Computed notes on a 66-residue minibinder against a VOC domain-containing protein

The target is a VOC domain-containing protein from Actinocatenispora, and the chain shown may be one domain of it. Structures and outcomes alike are computed, not measured: each verdict on binding rests on how good the interface is predicted to be.

Target sequence: MRYHHDDAKERAMAEWAKRIGALNLMVDDLAAMKRFYRDTFDLAPLDEDADTLIYQLGDLYLALRSDPAHQPSPTDQAALARIGVGQLALPVEDVDETAAELQRRGVTLLSAPADLAWGIRTATFADPAGYVWEISQDSD

Starting binder sequence: MERYVFYNIFRSKDGSKVEALRISIDEDLENNPDVERALEVASEFYGDSDSYYEFLKRTLRVIREN

Structure prediction before any mutation:
Amino acid sequence: MRYHHDDAKERAMAEWAKRIGALNLMVDDLAAMKRFYRDTFDLAPLDEDADTLIYQLGDLYLALRSDPAHQPSPTDQAALARIGVGQLALPVEDVDETAAELQRRGVTLLSAPADLAWGIRTATFADPAGYVWEISQDSD
Amino acid sequence: MERYVFYNIFRSKDGSKVEALRISIDEDLENNPDVERALEVASEFYGDSDSYYEFLKRTLRVIREN
């Protein structure tokens, strides 16, 4: 009794609840994005060809499609937010040290480290395609 | 059987229009109303929906292989 009936029901509900997420983004310069992710995050793609780079960040996939006519714009993030995609968030141990390291790597911050509600400290920056990243830590 | 949700951003060539769409995938991309809507946007914004469809296919294939 315990092995099939309960297993199948539990397994079926868990499988129906699972979803694998991907963020499919337009970028105008894949080479610049590849260099940025390498230099900023030490991140290499899972897959690439002439028009596509695919990365994995934890449980989320990032799929970048080349469109040379696409102009970088911070308003792309607002459109993503309307369908439930927040900022690209990276939890870190120390936002101030990470922000300083990003600046040494040549990244210009959009927002300097600051405390927000609920005891969270954040800083933000943009990638070459104009998508906004957030680093965050719990404030002690 | 795995289910997928793709979050897609589209920006017209002159930057004047932005669209964002969610695509829910239960098995594949065929006969999927969310995919049909995304391809309509790609056709309007880029004049080429076939290459966007190939991009979706590649993304799904890579996820399934990893």
């Amino acid at each position: 009794m315990r092995y099939h009936h309960d297993d199948a029901k539990e397994r079926a509900m868990a499988e129906w609840a699972k979803r694998i997420g991907a963020l499919n983004l337009m970028v105008d310069d894949l080479a610049a994005m590849k260099r940025f992710y390498r230099d900023t995050f030490d991140l290499a793609p899972l897959d690439e060809d002439a028009d596509t780079l695919i990365y994995q960040l934890g449980d989320l996939y990032l799929a970048l499609r080349s469109d040379p006519a696409h102009q970088p714009s911070p308003t792309d993030q607002a459109a993503l937010a309307r369908i439930g995609v927040g900022q690209l968030a990276l939890p870190v141990e120390d936002v101030d040290e990470t922000a300083a390291e990003l600046q040494r790597r040549g990244v210009t911050l959009l927002s300097a480290p600051a405390d927000l509600a609920w005891g969270i400290r954040t800083a933000t920056f943009a990638d070459p395609a104009g998508y906004v990243w957030e680093i965050s830590q719990d404030s002690d | 059987m795995e289910r997928y949700v793709f979050y897609n951003i589209f920006r017209s060539k002159d930057g004047s229009k932005v669209e964002a769409l969610r695509i829910s995938i239960d098995e594949d991309l065929e006969n999927n109303p969310d995919v049909e809507r995304a391809l309509e946007v790609a056709s309007e914004f880029y004049g080429d929906s076939d290459s966007y469809y190939e991009f979706l296919k590649r993304t799904l294939r890579v996820i399934r292989e990893n």

The starting design lays its first strand along a target strand. Binder Arg3, Val5, Tyr7 and Ile9 pair through their backbones with target Ile20, Ala22 and Asn24, while the side chain of Tyr7 rests on target Leu23, Ile83 and Val85. At the far end of that strand, binder Arg11 forms a salt bridge with target Asp76. The binder's second helix supplies the other half of the interface. Its Phe55 covers target Asn24, Thr52, Ala63, Leu64 and Arg65, its Arg58 forms salt bridges with target Asp47 and Asp49, and its Val62 sits against target Asp47 and Ile54. This design is the first incumbent, and each mutant below is compared with the incumbent of its moment.

1. If E2L/F55M is tested, it should come out behind the incumbent, which stays. Binder Glu2, in the leading loop, only grazes target Ile20. Phe55, on helix 2, lies over target Asn24, Thr52, Ala63, Leu64 and Arg65. The mutant's predicted placement is too uncertain to read new contacts. Methionine is greasy but has no aromatic ring, which may cost contact at 55; the pair leaves the share of each swap open.

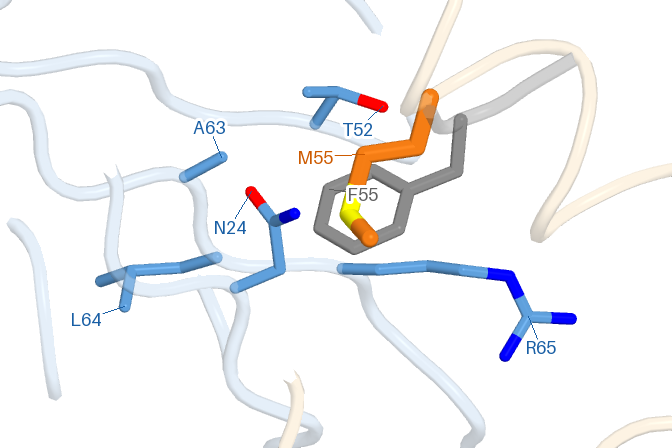
Close-up of F55M, with the old side chain gray, the new one orange, and target Asn24, Thr52, Ala63, Leu64 and Arg65 in blue. Here and below, any dashes link polar atoms that lie close in one sampled model; some don't hold up in repeat predictions, and the text doesn't count them.

2. Here's my read on N8H/F55L: probably a large loss in affinity, so the incumbent stays. Binder Asn8, on strand 1, hydrogen-bonds to target Asn24 and rests against it. Phe55 has the same broad contact as before. The model finds no dependable placement for this mutant, so neither new side chain can be followed. Leucine, like methionine, lacks the flat ring of phenylalanine, a plausible part of the cost, though N8H may contribute as much.

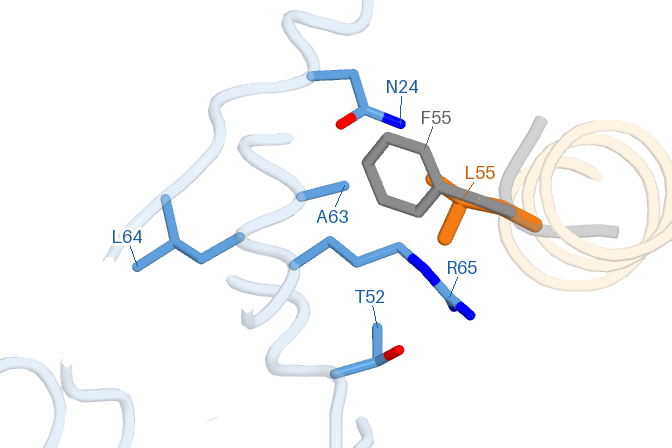
Close-up of F55L beside target Asn24, Thr52, Ala63, Leu64 and Arg65.

3. Tagged R3W/V5W; the binder is now predicted to bind the target less readily, and the incumbent stays. The old Arg3 side chain hydrogen-bonds to the backbone of target Trp16, and its own backbone pairs with target Ile20; Trp3 merely grazes target Arg19. Trp5 still pairs through its backbone, now with target Arg19, Gly21 and Ala22. Nearby, binder Tyr4 trades target Ile20 for Gly21, and Phe55 loses Leu64. The two large rings find little new to rest on, so their bulk is probably wasted here.

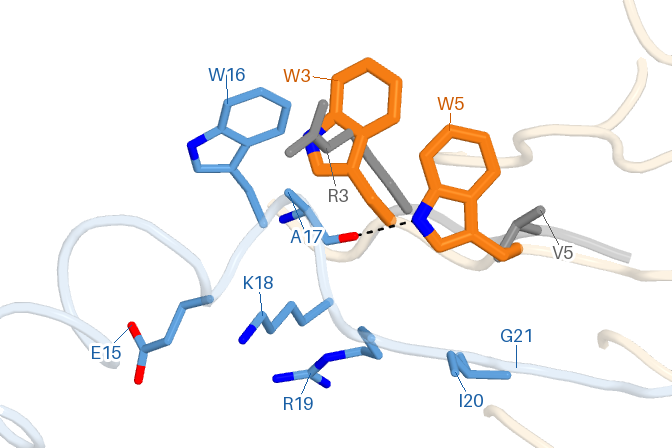
Close-up of R3W and V5W near target Glu15, Trp16, Ala17, Lys18, Arg19, Ile20 and Gly21.

4. Evaluated V5E/I25V. This mutant is predicted to bind about as strongly as the incumbent, and it is not carried forward. Val5 pairs through its backbone with target Ile20 and Ala22; Glu5 keeps only the Ala22 pairing. Binder Ile25, on strand 2, has no lasting contact with the target, and neither does Val25. Since position 5 meets the target here through its backbone, the change of side chain may matter little in this pairing.

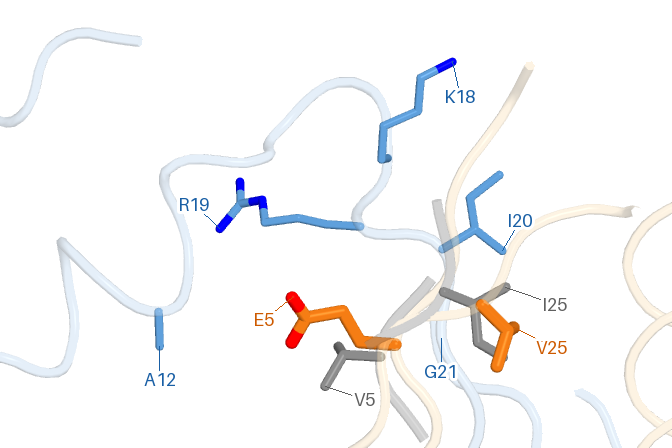
Close-up of V5E and I25V, with target Ala12, Lys18, Arg19, Ile20 and Gly21 drawn.

5. Predicted affinity for the target after Y7F/T59V: improved. Both swaps are carried forward in a new incumbent. Tyr7 sits on target Leu23, Ile83 and Val85; Phe7 keeps the backbone pairing with target Ala22 and Asn24 but now rests on Ile20. On helix 2, Thr59 and Val59 both lie against target Ala63. The whole pose shifts: binder Glu2 gains a salt bridge with target Arg19, while Ile9 gives up Asp76 and Leu80 and reaches Val85. Each swap removes a hydroxyl beside greasy target residues, which may help, but the trial doesn't say which one matters.

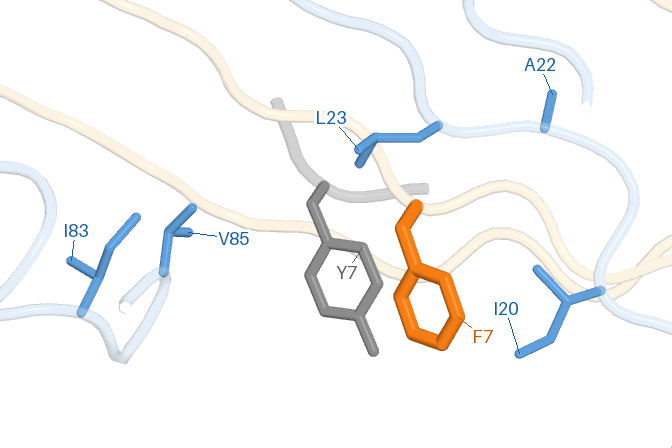
Close-up of Y7F with target Ile20, Ala22, Leu23, Ile83 and Val85.

6. If Y4P/V5L is tested, it should come out far behind the incumbent, which stays. In the shifted pose, binder Tyr4 rests on target Arg19; Pro4 has no lasting contact. Val5 touches target Lys18 and pairs through its backbone with Arg19 and Gly21, whereas Leu5 pairs with Gly21 and Ala22. Binder Phe7 picks up target Leu23, but Ile63 lets go of Gly21. Proline fits poorly into a paired strand, so Y4P is the likelier culprit, though V5L is not cleared.

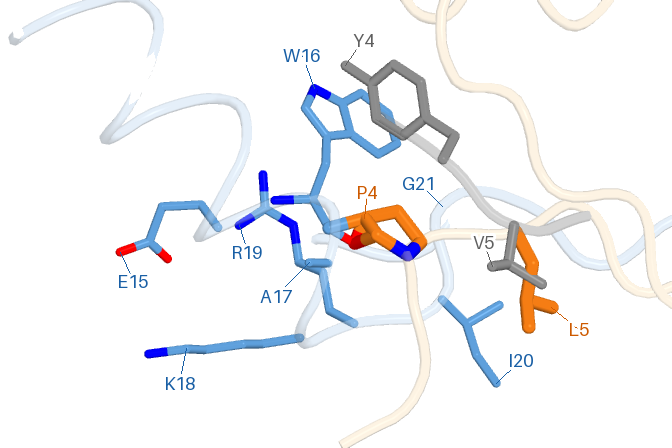
Close-up of Y4P and V5L near target Glu15, Trp16, Ala17, Lys18, Arg19, Ile20 and Gly21.

7. Here's my read on K13V/V62M: probably a large loss in affinity, and the incumbent stays. Binder Lys13, in the loop after strand 1, lies on target His70. Val62, on helix 2, sits against target Asp47, Ile54 and Tyr61. No trustworthy arrangement emerges for the mutant, so the new contacts are unknown. Methionine is longer and more flexible than valine and may fit less neatly at 62, but the loss of lysine's charge at 13 could equally be to blame.

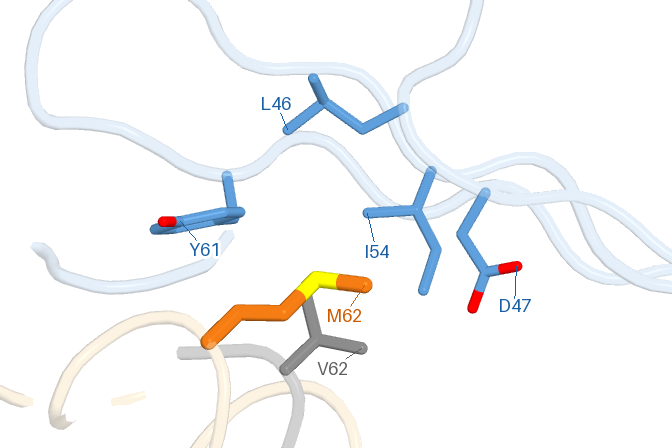
Close-up of V62M with target Leu46, Asp47, Ile54 and Tyr61.

8. Tagged V5P/G15P; the binder is now predicted to bind the target far less readily, and the incumbent stays. Val5 touches target Lys18 and pairs through its backbone with Arg19 and Gly21. Gly15, in the loop, has no lasting contact at this stage. The mutant's pose can't be relied on. Proline disrupts strand pairing, which is the main thing position 5 offers, so V5P probably hurts; G15P may too.

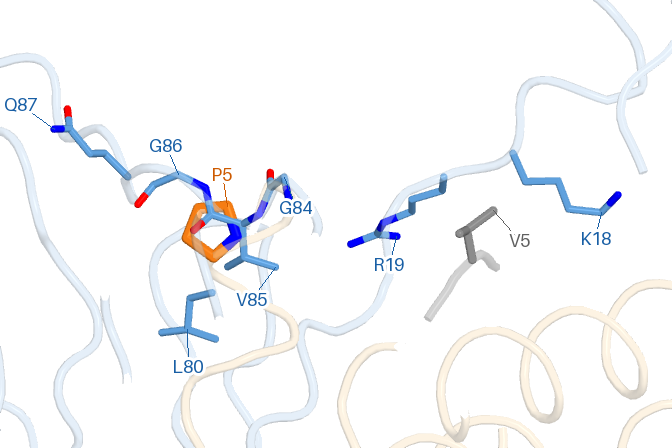
Close-up of V5P, laid onto the earlier design's pose, with target Lys18, Arg19, Leu80, Gly84, Val85, Gly86 and Gln87.

9. Evaluated R11E/R58M. This mutant is predicted to bind far more weakly than the incumbent, which stays. The side chain of binder Arg11 hydrogen-bonds to the backbone of target Met26 and Ala129. Arg58, on helix 2, forms salt bridges with target Asp47 and Asp49 and lies against Ile54. After the swaps, the model can't place the binder with any certainty. Methionine has no charge to answer the two aspartates, a likely cost, though the reversed charge at 11 may weigh as much.

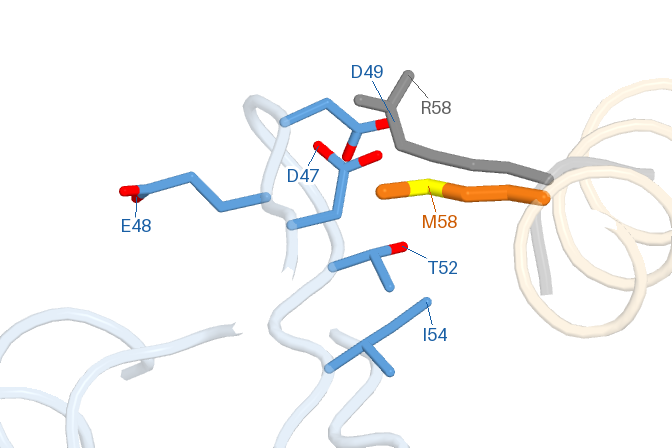
Close-up of R58M with target Asp47, Glu48, Asp49, Thr52 and Ile54.

10. Predicted affinity for the target after K13R/S24E: greatly improved. Both swaps are carried forward in a new incumbent. Lys13 rests on target His70; Arg13 instead reaches target Asp67 and Ala69, forms a salt bridge with Asp67, and pairs through its backbone with Gln71. Binder Ser24, on strand 2, only grazes target Lys18, and Glu24 has no lasting contact. Elsewhere, binder Phe7 gains target Leu23 and Gln87, and Ile9 exchanges Val85 for Ile83, while Glu2 loses its salt bridge. The new salt bridge at 13 is the clearest candidate for the gain, but S24E can't be ruled out.

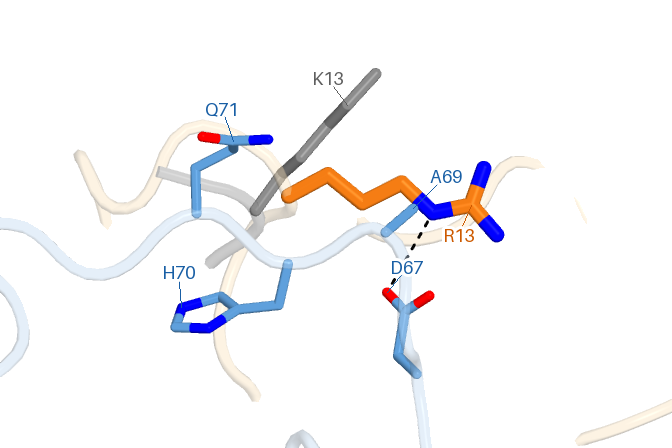
Close-up of K13R with target Asp67, Ala69, His70 and Gln71.

11. If S16N/N66F is tested, it should come out far behind the incumbent, which stays. Binder Ser16, in the loop, brushes target Ser73 and Thr75. Asn66, the last residue, rests on target Tyr61. The mutant has no reliable pose, and the modest contacts that came before don't explain so large a predicted drop.

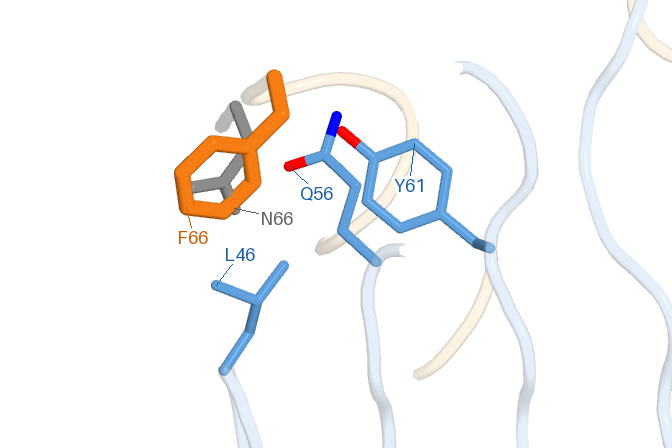
Close-up of N66F, laid onto the earlier design's pose, with target Leu46, Gln56 and Tyr61.

12. Here's my read on Y46F/Y52R: probably a large loss in affinity, and the incumbent stays. Binder Tyr46, on helix 1, sits on target Met26, and Tyr52, on helix 2, sits on target Arg65. Neither new contact can be read, because the predicted placement falls apart. Arg52 would bring a positive charge toward target Arg65, so repulsion is a fair suspicion; the effect of Y46F remains unknown.

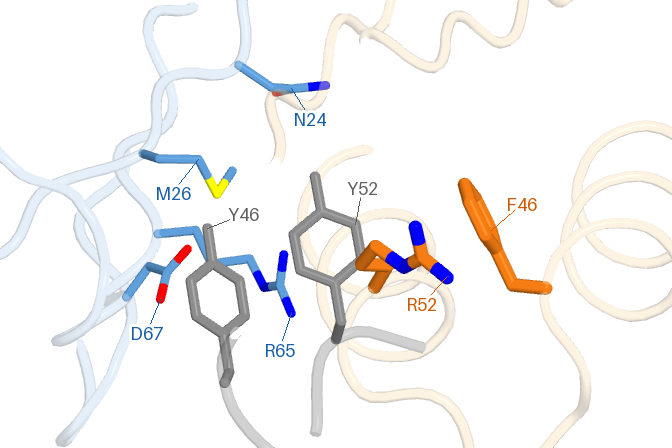
Close-up of Y46F and Y52R with target Asn24, Met26, Arg65 and Asp67.

13. Tagged R11Q/V18I; the binder is now predicted to bind the target far less readily, and the incumbent stays. Arg11 forms a salt bridge with target Asp76, hydrogen-bonds to the backbone of Met26 and Ala129, and lies against Met26, His70 and Leu80. Gln11 only skims target Met26, Ser73, Pro74, Thr75 and Tyr131. On strand 2, Val18 touches target Asp76 and Ala79, while Ile18 touches Ala79 and Ile83. Glutamine is uncharged and can't replace the salt bridge, which probably accounts for much of the loss.

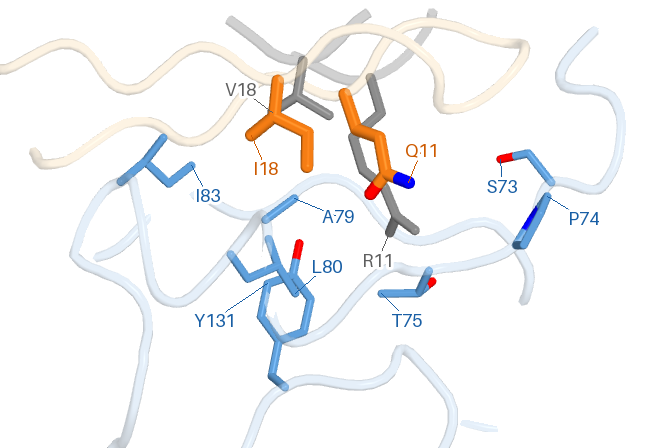
Close-up of R11Q and V18I with target Ser73, Pro74, Thr75, Ala79, Leu80, Ile83 and Tyr131.

14. Evaluated F7Y/I9Y. This mutant is predicted to bind more weakly than the incumbent, which stays. Tyr7 keeps the backbone pairing with target Ala22 and Asn24 but loses Phe7's contacts with Leu23 and Gln87. Tyr9 still touches target Leu25 and adds Leu23 and Val85, but drops Ile83. Nearby, binder Arg11 loses its salt bridge with target Asp76, and Arg13 loses its backbone pairing with Gln71. Bulkier side chains on this strand may disturb their neighbors, though which tyrosine does so is unclear.

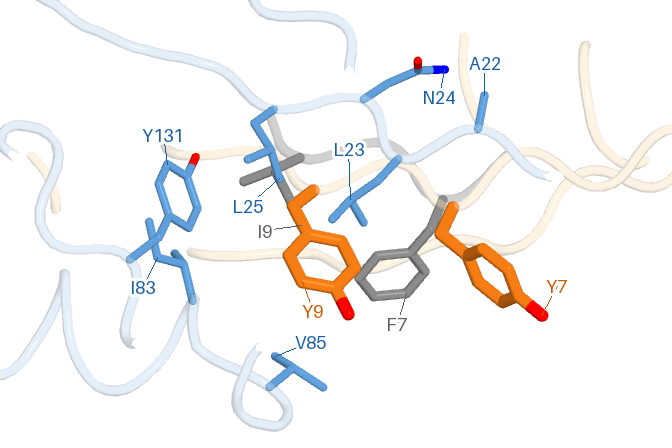
Close-up of F7Y and I9Y with target Ala22, Leu23, Asn24, Leu25, Ile83, Val85 and Tyr131.

15. Predicted affinity for the target after I9S/N66L: greatly reduced. The incumbent stays. Binder Ile9 pairs through its backbone with target Asn24 and lies on Leu25 and Ile83; Asn66 rests on Tyr61. The mutant's pose is too unsure to show what replaces these contacts. Serine is small and polar, a poor match for a greasy patch, so I9S is a reasonable suspect, with N66L not excluded.

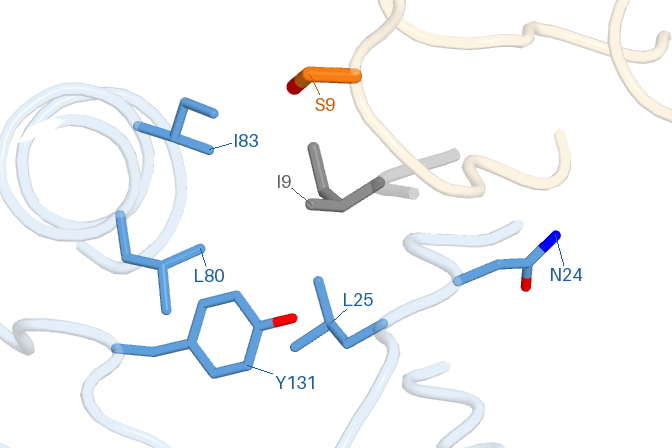
Close-up of I9S, laid onto the earlier design's pose, with target Asn24, Leu25, Leu80, Ile83 and Tyr131.

16. If Y52G/N66G is tested, it should come out far behind the incumbent, which stays. Tyr52 covers target Arg65, and Asn66 rests on target Tyr61. Again the model gives no firm placement. Glycine has no side chain with which to cover anything, so both contacts are presumably lost, and the trial can't rank them.

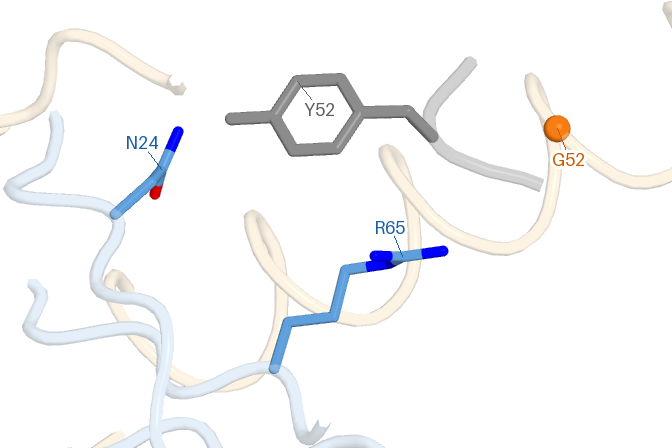
Close-up of Y52G, laid onto the earlier design's pose, with target Asn24 and Arg65.

17. Here's my read on R13M/V62I: probably a large loss in affinity, and the incumbent stays. Arg13 holds target Asp67 in a salt bridge and pairs through its backbone with Gln71; Met13 just skims Ala69. On helix 2, Ile62 keeps target Asp47 and Ile54 and adds Leu46, but leaves Tyr61. Binder Phe7, Ile9 and Arg11 each lose a contact as well. Methionine carries no charge for Asp67, which is probably costly, though V62I may share the blame.

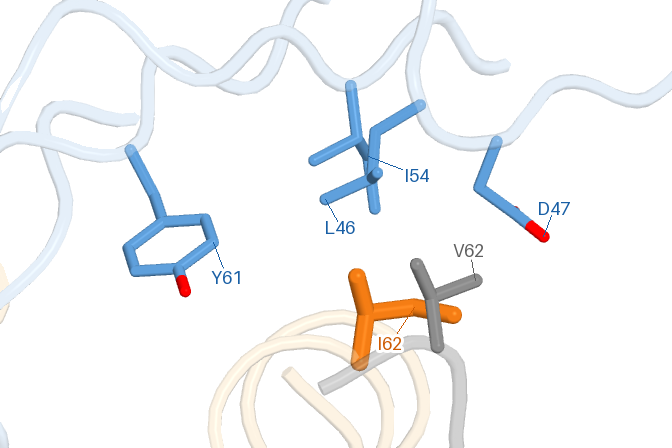
Close-up of V62I with target Leu46, Asp47, Ile54 and Tyr61.

18. Tagged F7L/D14H; the binder is now predicted to bind the target less readily, and the incumbent stays. Leu7 keeps the backbone pairing and the contact with target Leu23, adds Ile20, and loses Gln87. Asp14, in the loop, barely meets target Gln71, and His14 has no lasting contact. The pose shifts, and binder Arg11 loses both its hydrogen bond to the backbone of target Met26 and its packing there. That loosening may matter more than anything at 7 itself, but this is only an inference.

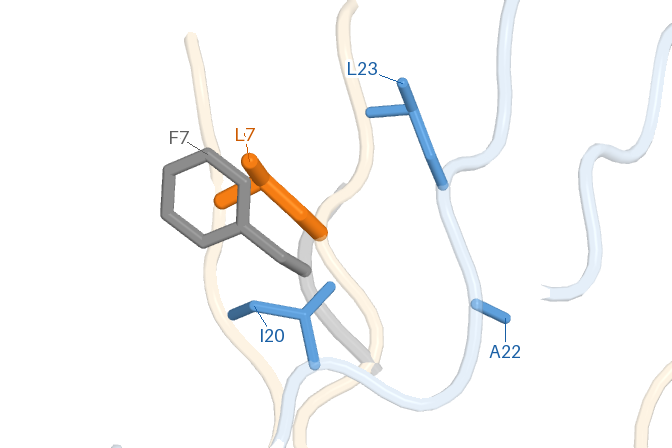
Close-up of F7L, with the old binder laid onto the new pose and target Ile20, Ala22 and Leu23 drawn.

The best design overall is the mutant from trial 10: the starting binder with Y7F, T59V, K13R and S24E. It is predicted to bind far more strongly than the start.

Final binder sequence: MERYVFFNIFRSRDGSKVEALRIEIDEDLENNPDVERALEVASEFYGDSDSYYEFLKRVLRVIREN

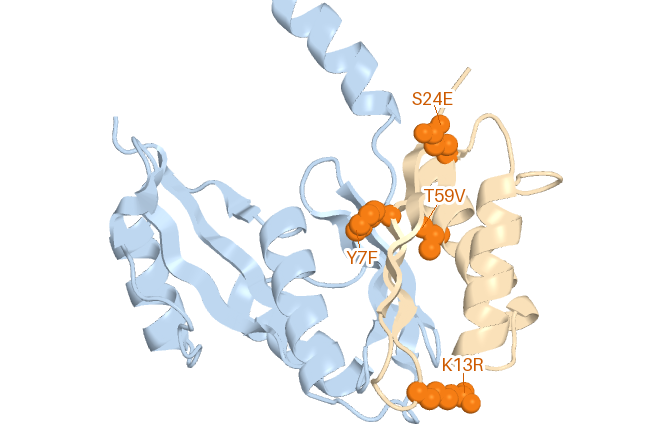
The whole final complex, with the target pale blue, the binder pale orange, and the side chains that differ from the start shown as orange spheres.

What the predictions favor is a binder that pairs one strand with the target's edge at Arg19 to Asn24 and lays a helix across the acidic and greasy surface beside it. Along the strand, position 5 works mostly through its backbone: glutamate is tolerated in the one pairing tried, while mutants with tryptophan, leucine or proline there all fall behind. Position 7 seems to prefer phenylalanine, and position 9 a greasy side chain of isoleucine's size, though each was changed alongside something else.

Positive charge matters at three places. Arginine at 11 serves target Asp76 and nearby backbone, arginine at 13 serves Asp67, and arginine at 58 serves Asp47 and Asp49. Every mutant that loses one of these arginines is predicted to bind far more weakly. On the helix, the predictions favor keeping phenylalanine at 55, tyrosine at 52 over target Arg65, and valine at 62; valine at 59 arrived with a gain it can't claim alone. Asparagine at 66 is also best left in place, for reasons the contacts don't show.

The things to avoid are proline in the pairing strand, neutral or acidic replacements for the key arginines, added positive charge beside target Arg65, and small or polar side chains over the greasy patch at Leu25 and Ile83. Because every trial joined two swaps, these remain leanings, not proofs.